The target is a STAS/SEC14 domain-containing protein from Pseudoalteromonas xiamenensis, possibly a single domain of it: MPHRERPFFYTTEFEKESLLLRAKATGHGKAEEVKQMFDVLTLIAKENNLTKLLINVEELTLDYSSEKMIDILYHIEQQHLDISIARIINQNEFKNDLIELFAEKHNLKIKNFTCEAPAIEWLNSQ

The starting design is a 63-residue minibinder with three helices: SEDALLEYLRRALRILERPPNEEEREEFIEAFARIFADDEEEEEELKRLLEEMFEEILRRRRR

Here is the predicted structure of the unmutated complex.
Amino acid sequence: MPHRERPFFYTTEFEKESLLLRAKATGHGKAEEVKQMFDVLTLIAKENNLTKLLINVEELTLDYSSEKMIDILYHIEQQHLDISIARIINQNEFKNDLIELFAEKHNLKIKNFTCEAPAIEWLNSQ
Amino acid sequence: SEDALLEYLRRALRILERPPNEEEREEFIEAFARIFADDEEEEEELKRLLEEMFEEILRRRRR
């Protein structure tokens, strides 16, 4: 039986040399899975005194409504994190625009990029 | 500030000018209004404003 959806999966890697937490998320992420992933990533960063998160979401499908996405963003905002988050995106999804608009309104250090080099440069300037 | 909201509205207009399908446009308008409104009354006002802005874009394109 062919599967219609790739399951949600993510990996993490701590780069000690640059004090950078890397992650890559793939598949069809349900709202609670994505929220839990961010909670885990921020906990790892906090436990290791990291302020830079680079997450590749190019192969991640946000398989939930924009209303649930906004709920997740408010969850993140309410934690008052001292972490900068660079997201490597595929440009074709309008939810990425909404995430950036939310971050700008709430002064969150979350920004979208299509390439890793400018994302790392931005993280290092924060 | 009023200047900040105006800039976000200009960005919304540019997004809506791209050819999203009807469902994506409606979802974007609803989400934008929820992000930028302070209460339910303002949320409905922003939705109507964005809908009017989109209809104006369509009217101009027909010419």

The site is mostly helical. Target Ile70, Phe94, Leu98, Leu101 and Phe102 offer a hydrophobic surface, which the binder covers mainly with helix 2. Around it lie the target's polar Ser66, basic Lys105 and acidic Glu67, Asp71, Asp97 and Glu104, the last two facing binder helix 1.

All structures and binding effects described here are computed, not measured. Substitutions are always in the binder, and each variant is compared with its parent, the best design up to that point.

What does p.Asn21Ser do, at a loop position with no steady target contact?

Prediction: It is beneficial, and this variant becomes the parent. Ser21 makes no steady contact either, so the interface contacts do not explain the gain.

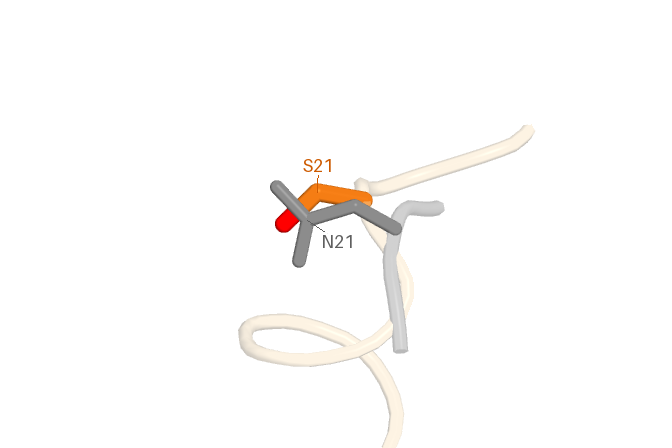
The p.Asn21Ser site, with the old side chain gray and the new one orange; target residues, blue in close-ups, are too distant to appear here. Each close-up shows one of several predicted models, with close polar atoms joined by dashes; the description keeps to bonds found in a majority of the models.

How does p.Glu17Gln + p.Glu43Lys + p.Arg62Gly fare? Glu17 in helix 1 and the other two in helix 3 all lack lasting target contacts.

Prediction: The variant scores far below the parent. The new residues also stay off the target. Binder Tyr8 loses its packing against target Leu101, while binder Arg34 gains a hydrogen bond to the backbone of target Glu67. Altered charge or helix stability may act indirectly, but no single substitution can be blamed.

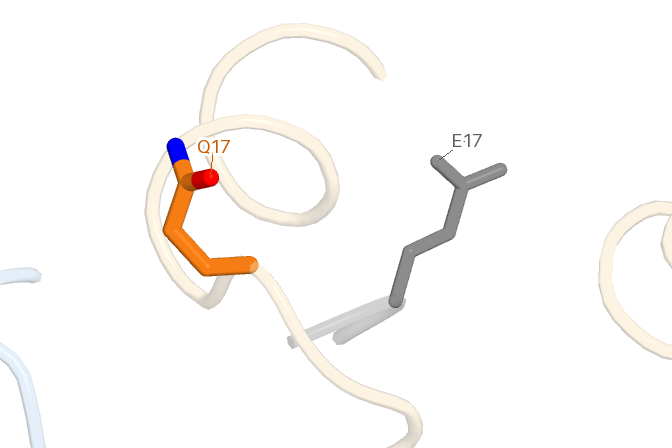
The p.Glu17Gln site, with the old binder laid onto the new pose and no target residue near enough to draw.

What follows from p.Leu6Met + p.Arg34Ile + p.Asp39Thr? Arg34, in helix 2, forms salt bridges with target Glu67 and Asp71 and rests against Ile70. Leu6 in helix 1 and Asp39 in a loop have no regular target partner.

Prediction: The combination is very harmful, and the binder cannot be placed reliably. Isoleucine cannot pair with acidic residues, a plausible cause, though the other substitutions may contribute.

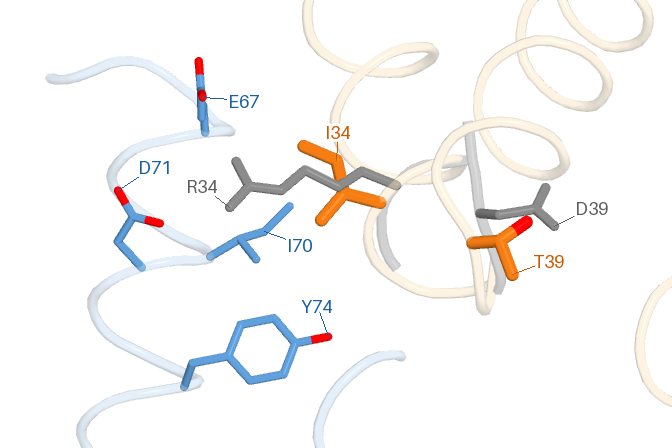
Substitutions p.Arg34Ile + p.Asp39Thr with target Glu67, Ile70, Asp71 and Tyr74.

What about p.Ile15Val + p.Glu24Lys + p.Arg63Gln? Ile15 in helix 1 touches target Asp97, Glu24 in helix 2 lies against target Phe94, and the terminal Arg63 has no steady contact.

Prediction: The set is neutral, and the parent stays. Val15 and Lys24 keep the same partners, and Gln63 remains free. The tolerated charge reversal suggests that position 24 meets the aromatic ring through the carbon portion of its side chain.

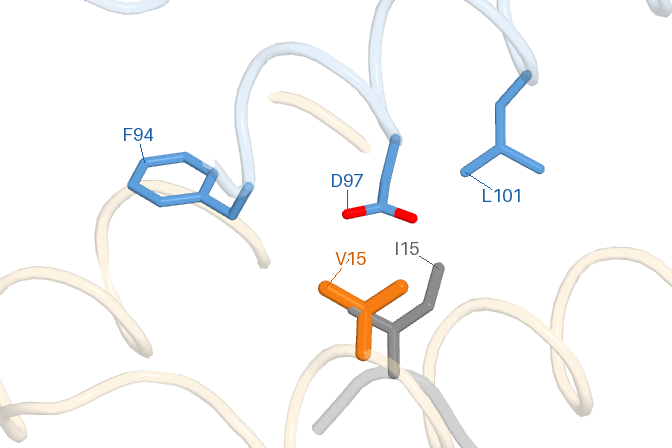
Substitution p.Ile15Val with target Phe94, Asp97 and Leu101.

Where does p.Arg11Asn + p.Ile15His + p.Phe36Leu lead? In helix 1, Arg11 forms a salt bridge with target Glu104 and Ile15 contacts Asp97. Phe36, in helix 2, sits against target Leu101 and Lys105.

Prediction: Modelled binding is much weaker, with no dependable bound arrangement. Removing a charge while reshaping two hydrophobic side chains probably disturbs too much of the interface, but the effects cannot be separated.

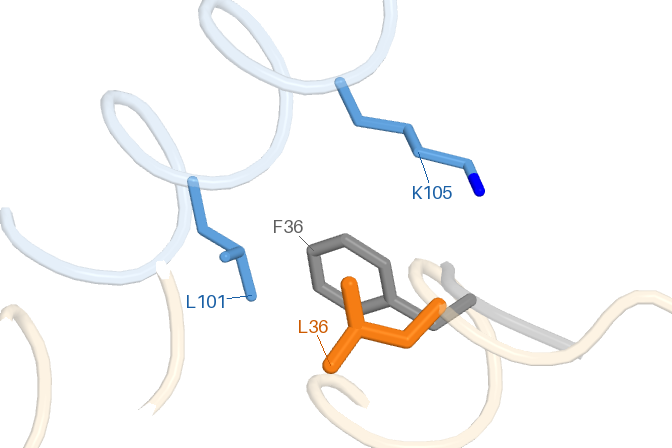
Substitution p.Phe36Leu with target Leu101 and Lys105.

What does p.Ile15Val do alone, trimming the side chain that touches target Asp97?

Prediction: It is strongly deleterious, and the binder's placement becomes uncertain. Valine is only one carbon smaller and is tolerated alongside p.Glu24Lys + p.Arg63Gln. Its effect seems to depend on the surrounding sequence, in a way the contacts do not explain.

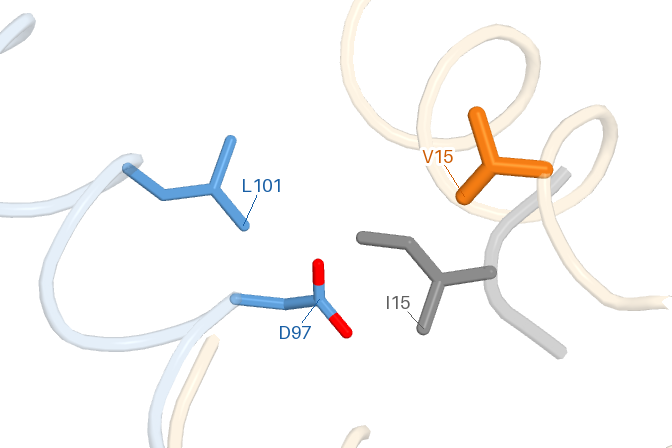
The p.Ile15Val variant laid onto the parent's pose, with target Asp97 and Leu101.

How does p.Glu24Asn compare, given that Glu24 leans on target Phe94?

Prediction: It scores far below this parent and yields no trustworthy complex. The shorter asparagine may offer the ring less surface, in a binder with little packing to spare there.

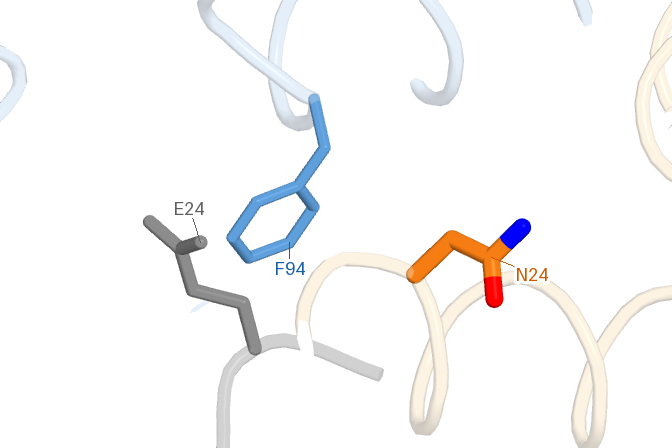
The p.Glu24Asn variant laid onto the parent's pose, with target Phe94.

What happens with p.Arg11Gln + p.Glu24Tyr + p.Phe28Trp? Arg11 pairs with target Glu104, Glu24 touches Phe94, and Phe28 in helix 2 nestles among target Phe94, Leu98 and Leu101.

Prediction: Expected binding is far weaker, and no clear binding mode emerges. Larger rings could crowd the hydrophobic surface, and glutamine cannot form the salt bridge, but neither explanation is tested alone.

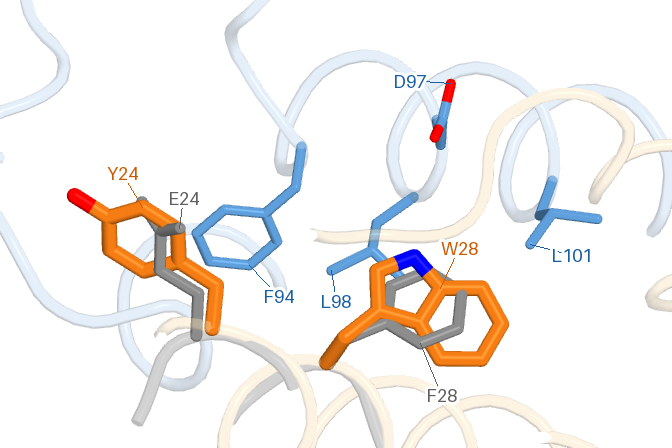
Substitutions p.Glu24Tyr + p.Phe28Trp with target Phe94, Asp97, Leu98 and Leu101.

What is the effect of p.Phe36Tyr, which adds a hydroxyl to the ring lying against target Leu101 and Lys105?

Prediction: It is harmful. Tyr36 still meets Leu101, but a backbone hydrogen bond replaces its packing with Lys105, and binder Ile35 gains contact with target Leu98. New contacts need not mean a better design: the polar hydroxyl may fit this spot less well than a plain ring.

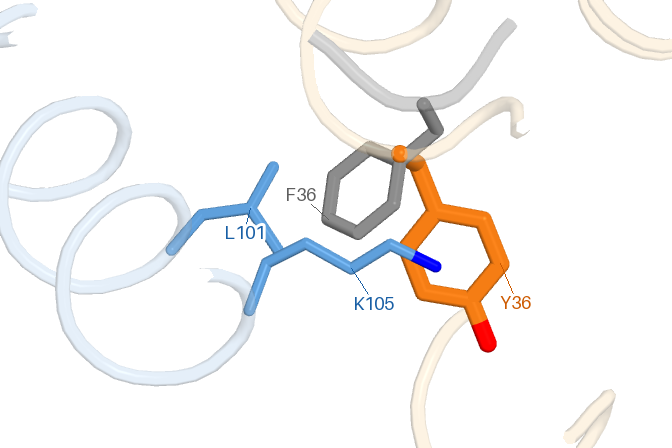
Substitution p.Phe36Tyr beside target Leu101 and Lys105.

And p.Arg18Leu, which replaces the helix 1 arginine that forms a salt bridge with target Asp97?

Prediction: Computed binding is weaker. Leu18 makes no persistent target contact, probably because it lacks both the reach and the positive charge needed to engage the aspartate.

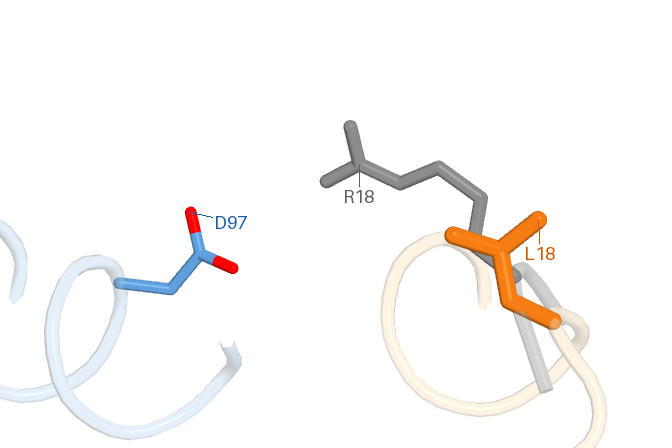
Substitution p.Arg18Leu with target Asp97.

How does p.Ile15Val + p.Pro19Ile + p.Lys47Ile fare? Ile15 touches target Asp97, while Pro19 in the loop after helix 1 and Lys47 in helix 3 have no steady contact.

Prediction: The variant scores far above the parent and replaces it, carrying all three substitutions forward with Ser21. Val15 keeps the Asp97 contact, Ile47 stays off the target, and Ile19 now packs against target Phe94. Extra hydrophobic cover for that ring is the likeliest reason, although p.Pro19Ile is not isolated.

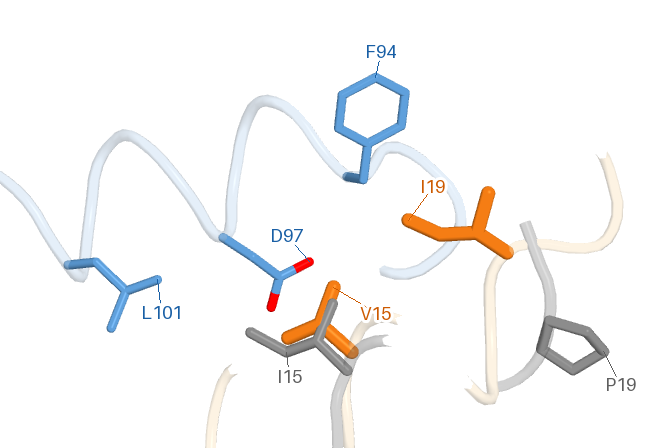
Substitutions p.Ile15Val + p.Pro19Ile with target Phe94, Asp97 and Leu101.

What does p.Glu24Asn + p.Glu45Ala + p.Leu58Met do to this new parent? Glu24 contacts target Phe94, whereas Glu45 and Leu58 in helix 3 lie outside the interface.

Prediction: The combination is harmless, but it is not adopted. Asn24 keeps the Phe94 contact, Ala45 and Met58 gain none, and binder Arg34 stops packing against target Glu67. Ile19 may now support the ring well enough to permit a shorter residue at position 24.

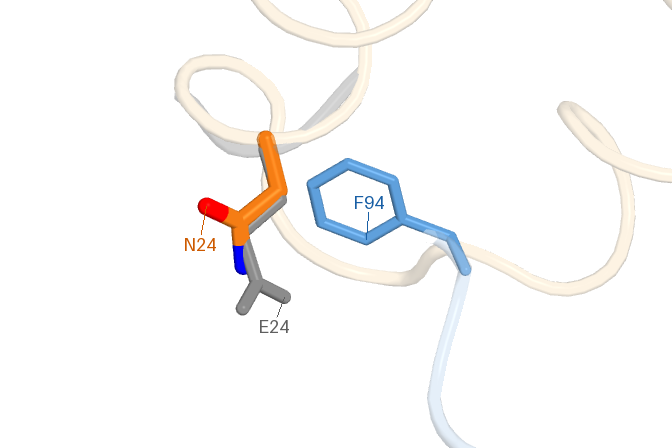
Substitution p.Glu24Asn beside target Phe94.

What comes of p.Glu23Ala, which removes a helix 2 charge that has no lasting target partner?

Prediction: It is neutral, and the parent is retained. Ala23 does not engage the target either, suggesting that this glutamate contributes little.

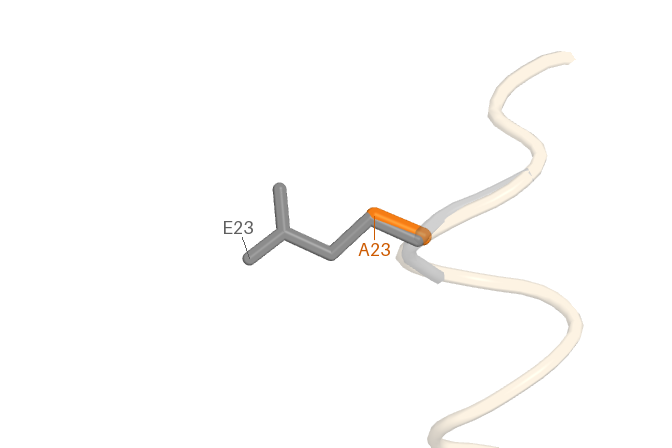
The p.Glu23Ala site, with no target residue close enough to show.

Where does p.Asp3Glu + p.Glu24Asn + p.Glu51Arg land? Glu24 touches target Phe94, while Asp3 in helix 1 and Glu51 in helix 3 make no steady contact.

Prediction: It scores about level with the parent, which stays. Asn24 again meets Phe94, and binder Arg34 again loses its packing with target Glu67. Glu3 and Arg51 remain outside the interface, which may be why they are tolerated.

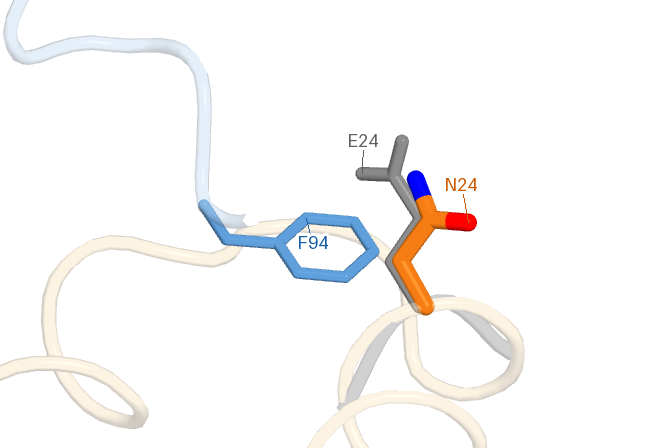
Target Phe94 and the binder substitution p.Glu24Asn.

What results from p.Arg18His + p.Phe28Met + p.Ile35Phe? In this parent, Arg18 pairs with target Asp97 and hydrogen-bonds to the Gln91 backbone. Phe28 contacts target Phe94, Leu98 and Leu101. Ile35, in helix 2, lies against target Ile70, Phe102 and Lys105, with a backbone hydrogen bond to that lysine.

Prediction: The set is highly deleterious, leaving no credible docked structure. Histidine's shorter reach, the missing ring at position 28 and added bulk at position 35 could each contribute.

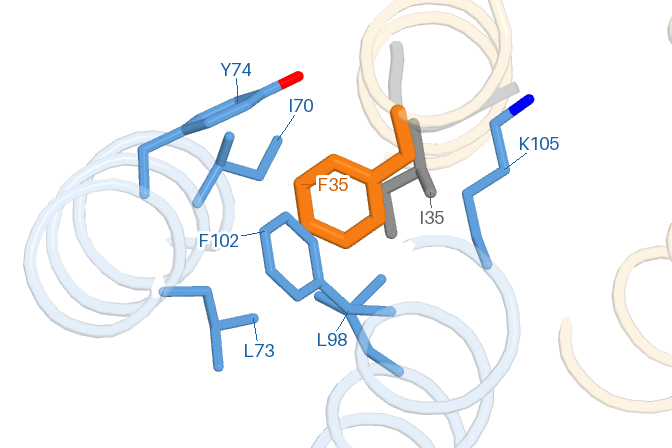
Substitution p.Ile35Phe among target Ile70, Leu73, Tyr74, Leu98, Phe102 and Lys105.

How does p.Arg11Ala + p.Ile19Ala + p.Phe36Tyr compare? Arg11 forms the salt bridge to target Glu104, Ile19 covers target Phe94, and Phe36 meets target Leu101 and Lys105.

Prediction: Modelled binding is much weaker. Ala11 only grazes Leu101, Ala19 loses hold of Phe94, and Tyr36 packs against Lys105 alone. The alanines appear too short to replace the lost interactions, and the tyrosine, harmful alone in the previous parent, may add to the cost.

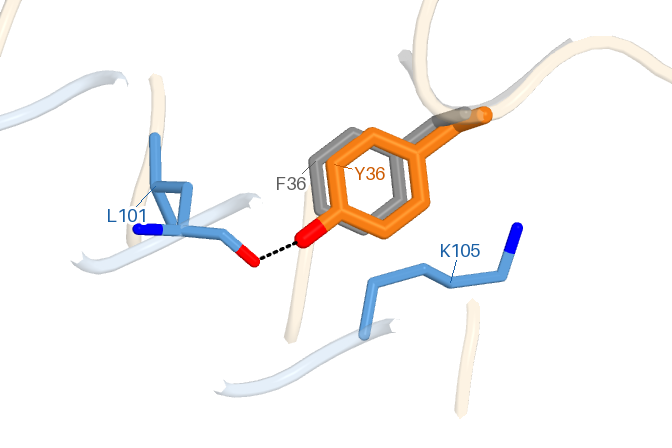
Substitution p.Phe36Tyr with target Leu101 and Lys105.

What does p.Glu24Asn do by itself in the current parent, where Glu24 still rests on target Phe94?

Prediction: It is neutral and is not carried forward. Asn24 maintains the contact. The same substitution is very harmful before p.Ile15Val + p.Pro19Ile + p.Lys47Ile is present, so the tolerance traces to that set, plausibly to Ile19 sharing the same ring.

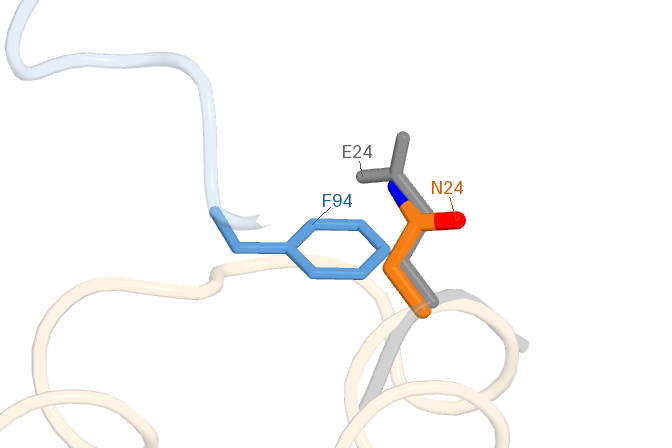
The single substitution p.Glu24Asn next to target Phe94.

What about p.Arg11Ile + p.Arg18Ser + p.Phe32Met? Arg11 pairs with target Glu104, Arg18 engages target Asp97 and the Gln91 backbone, and Phe32 in helix 2 touches target Leu101.

Prediction: The variant scores far below the parent. Ile11 and Met32 both contact Leu101, Ser18 has no stable partner, and binder Arg34 gains a hydrogen bond to the backbone of target Glu67. These contacts apparently cannot make up for the lost helix 1 salt bridges, though the missing ring at position 32 may also matter.

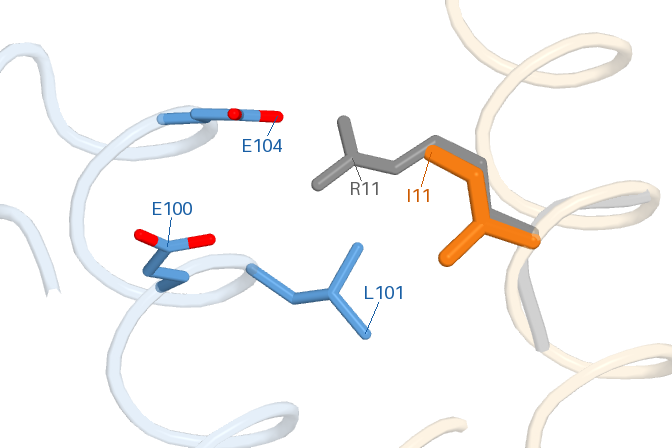
Substitution p.Arg11Ile with target Glu100, Leu101 and Glu104.

The best design overall carries p.Ile15Val + p.Pro19Ile + p.Asn21Ser + p.Lys47Ile. It scores far above the starting design, and its interface is predicted with confidence.

Its sequence is: SEDALLEYLRRALRVLERIPSEEEREEFIEAFARIFADDEEEEEELIRLLEEMFEEILRRRRR

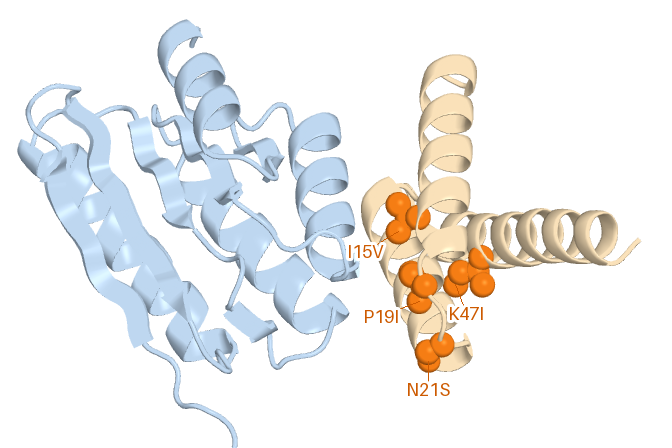
The whole final complex, with the target pale blue, the binder pale orange and side chains that differ from the start as orange spheres.

Against this target, the predictions favor a hydrophobic face bordered by arginines. Binder Phe28, Ala31, Phe32, Ile35 and Phe36 cover the target's nonpolar surface, with Tyr8 also reaching target Leu101 and Glu27 hydrogen-bonding to target Ser66. Binder Arg11, Arg18 and Arg34 pair with target Glu104, Asp97 and Glu67, respectively. Single substitutions support arginine over leucine at position 18 and phenylalanine over tyrosine at position 36. The case for the others rests on combined substitutions or on contacts alone.

The predictions also favor a hydrophobic side chain such as isoleucine at binder position 19, against target Phe94, at least together with Val15 and Ile47. In that setting, position 24 accepts either glutamate or asparagine. Serine is preferred to asparagine at position 21, for no reason evident in the contacts.

They argue against removing the interface arginines, shortening Ile15 on its own, or using combinations that resize the central hydrophobic residues. Positions away from the target often tolerate change, but some combinations there are very costly, so each substitution is best judged in the parent that will carry it.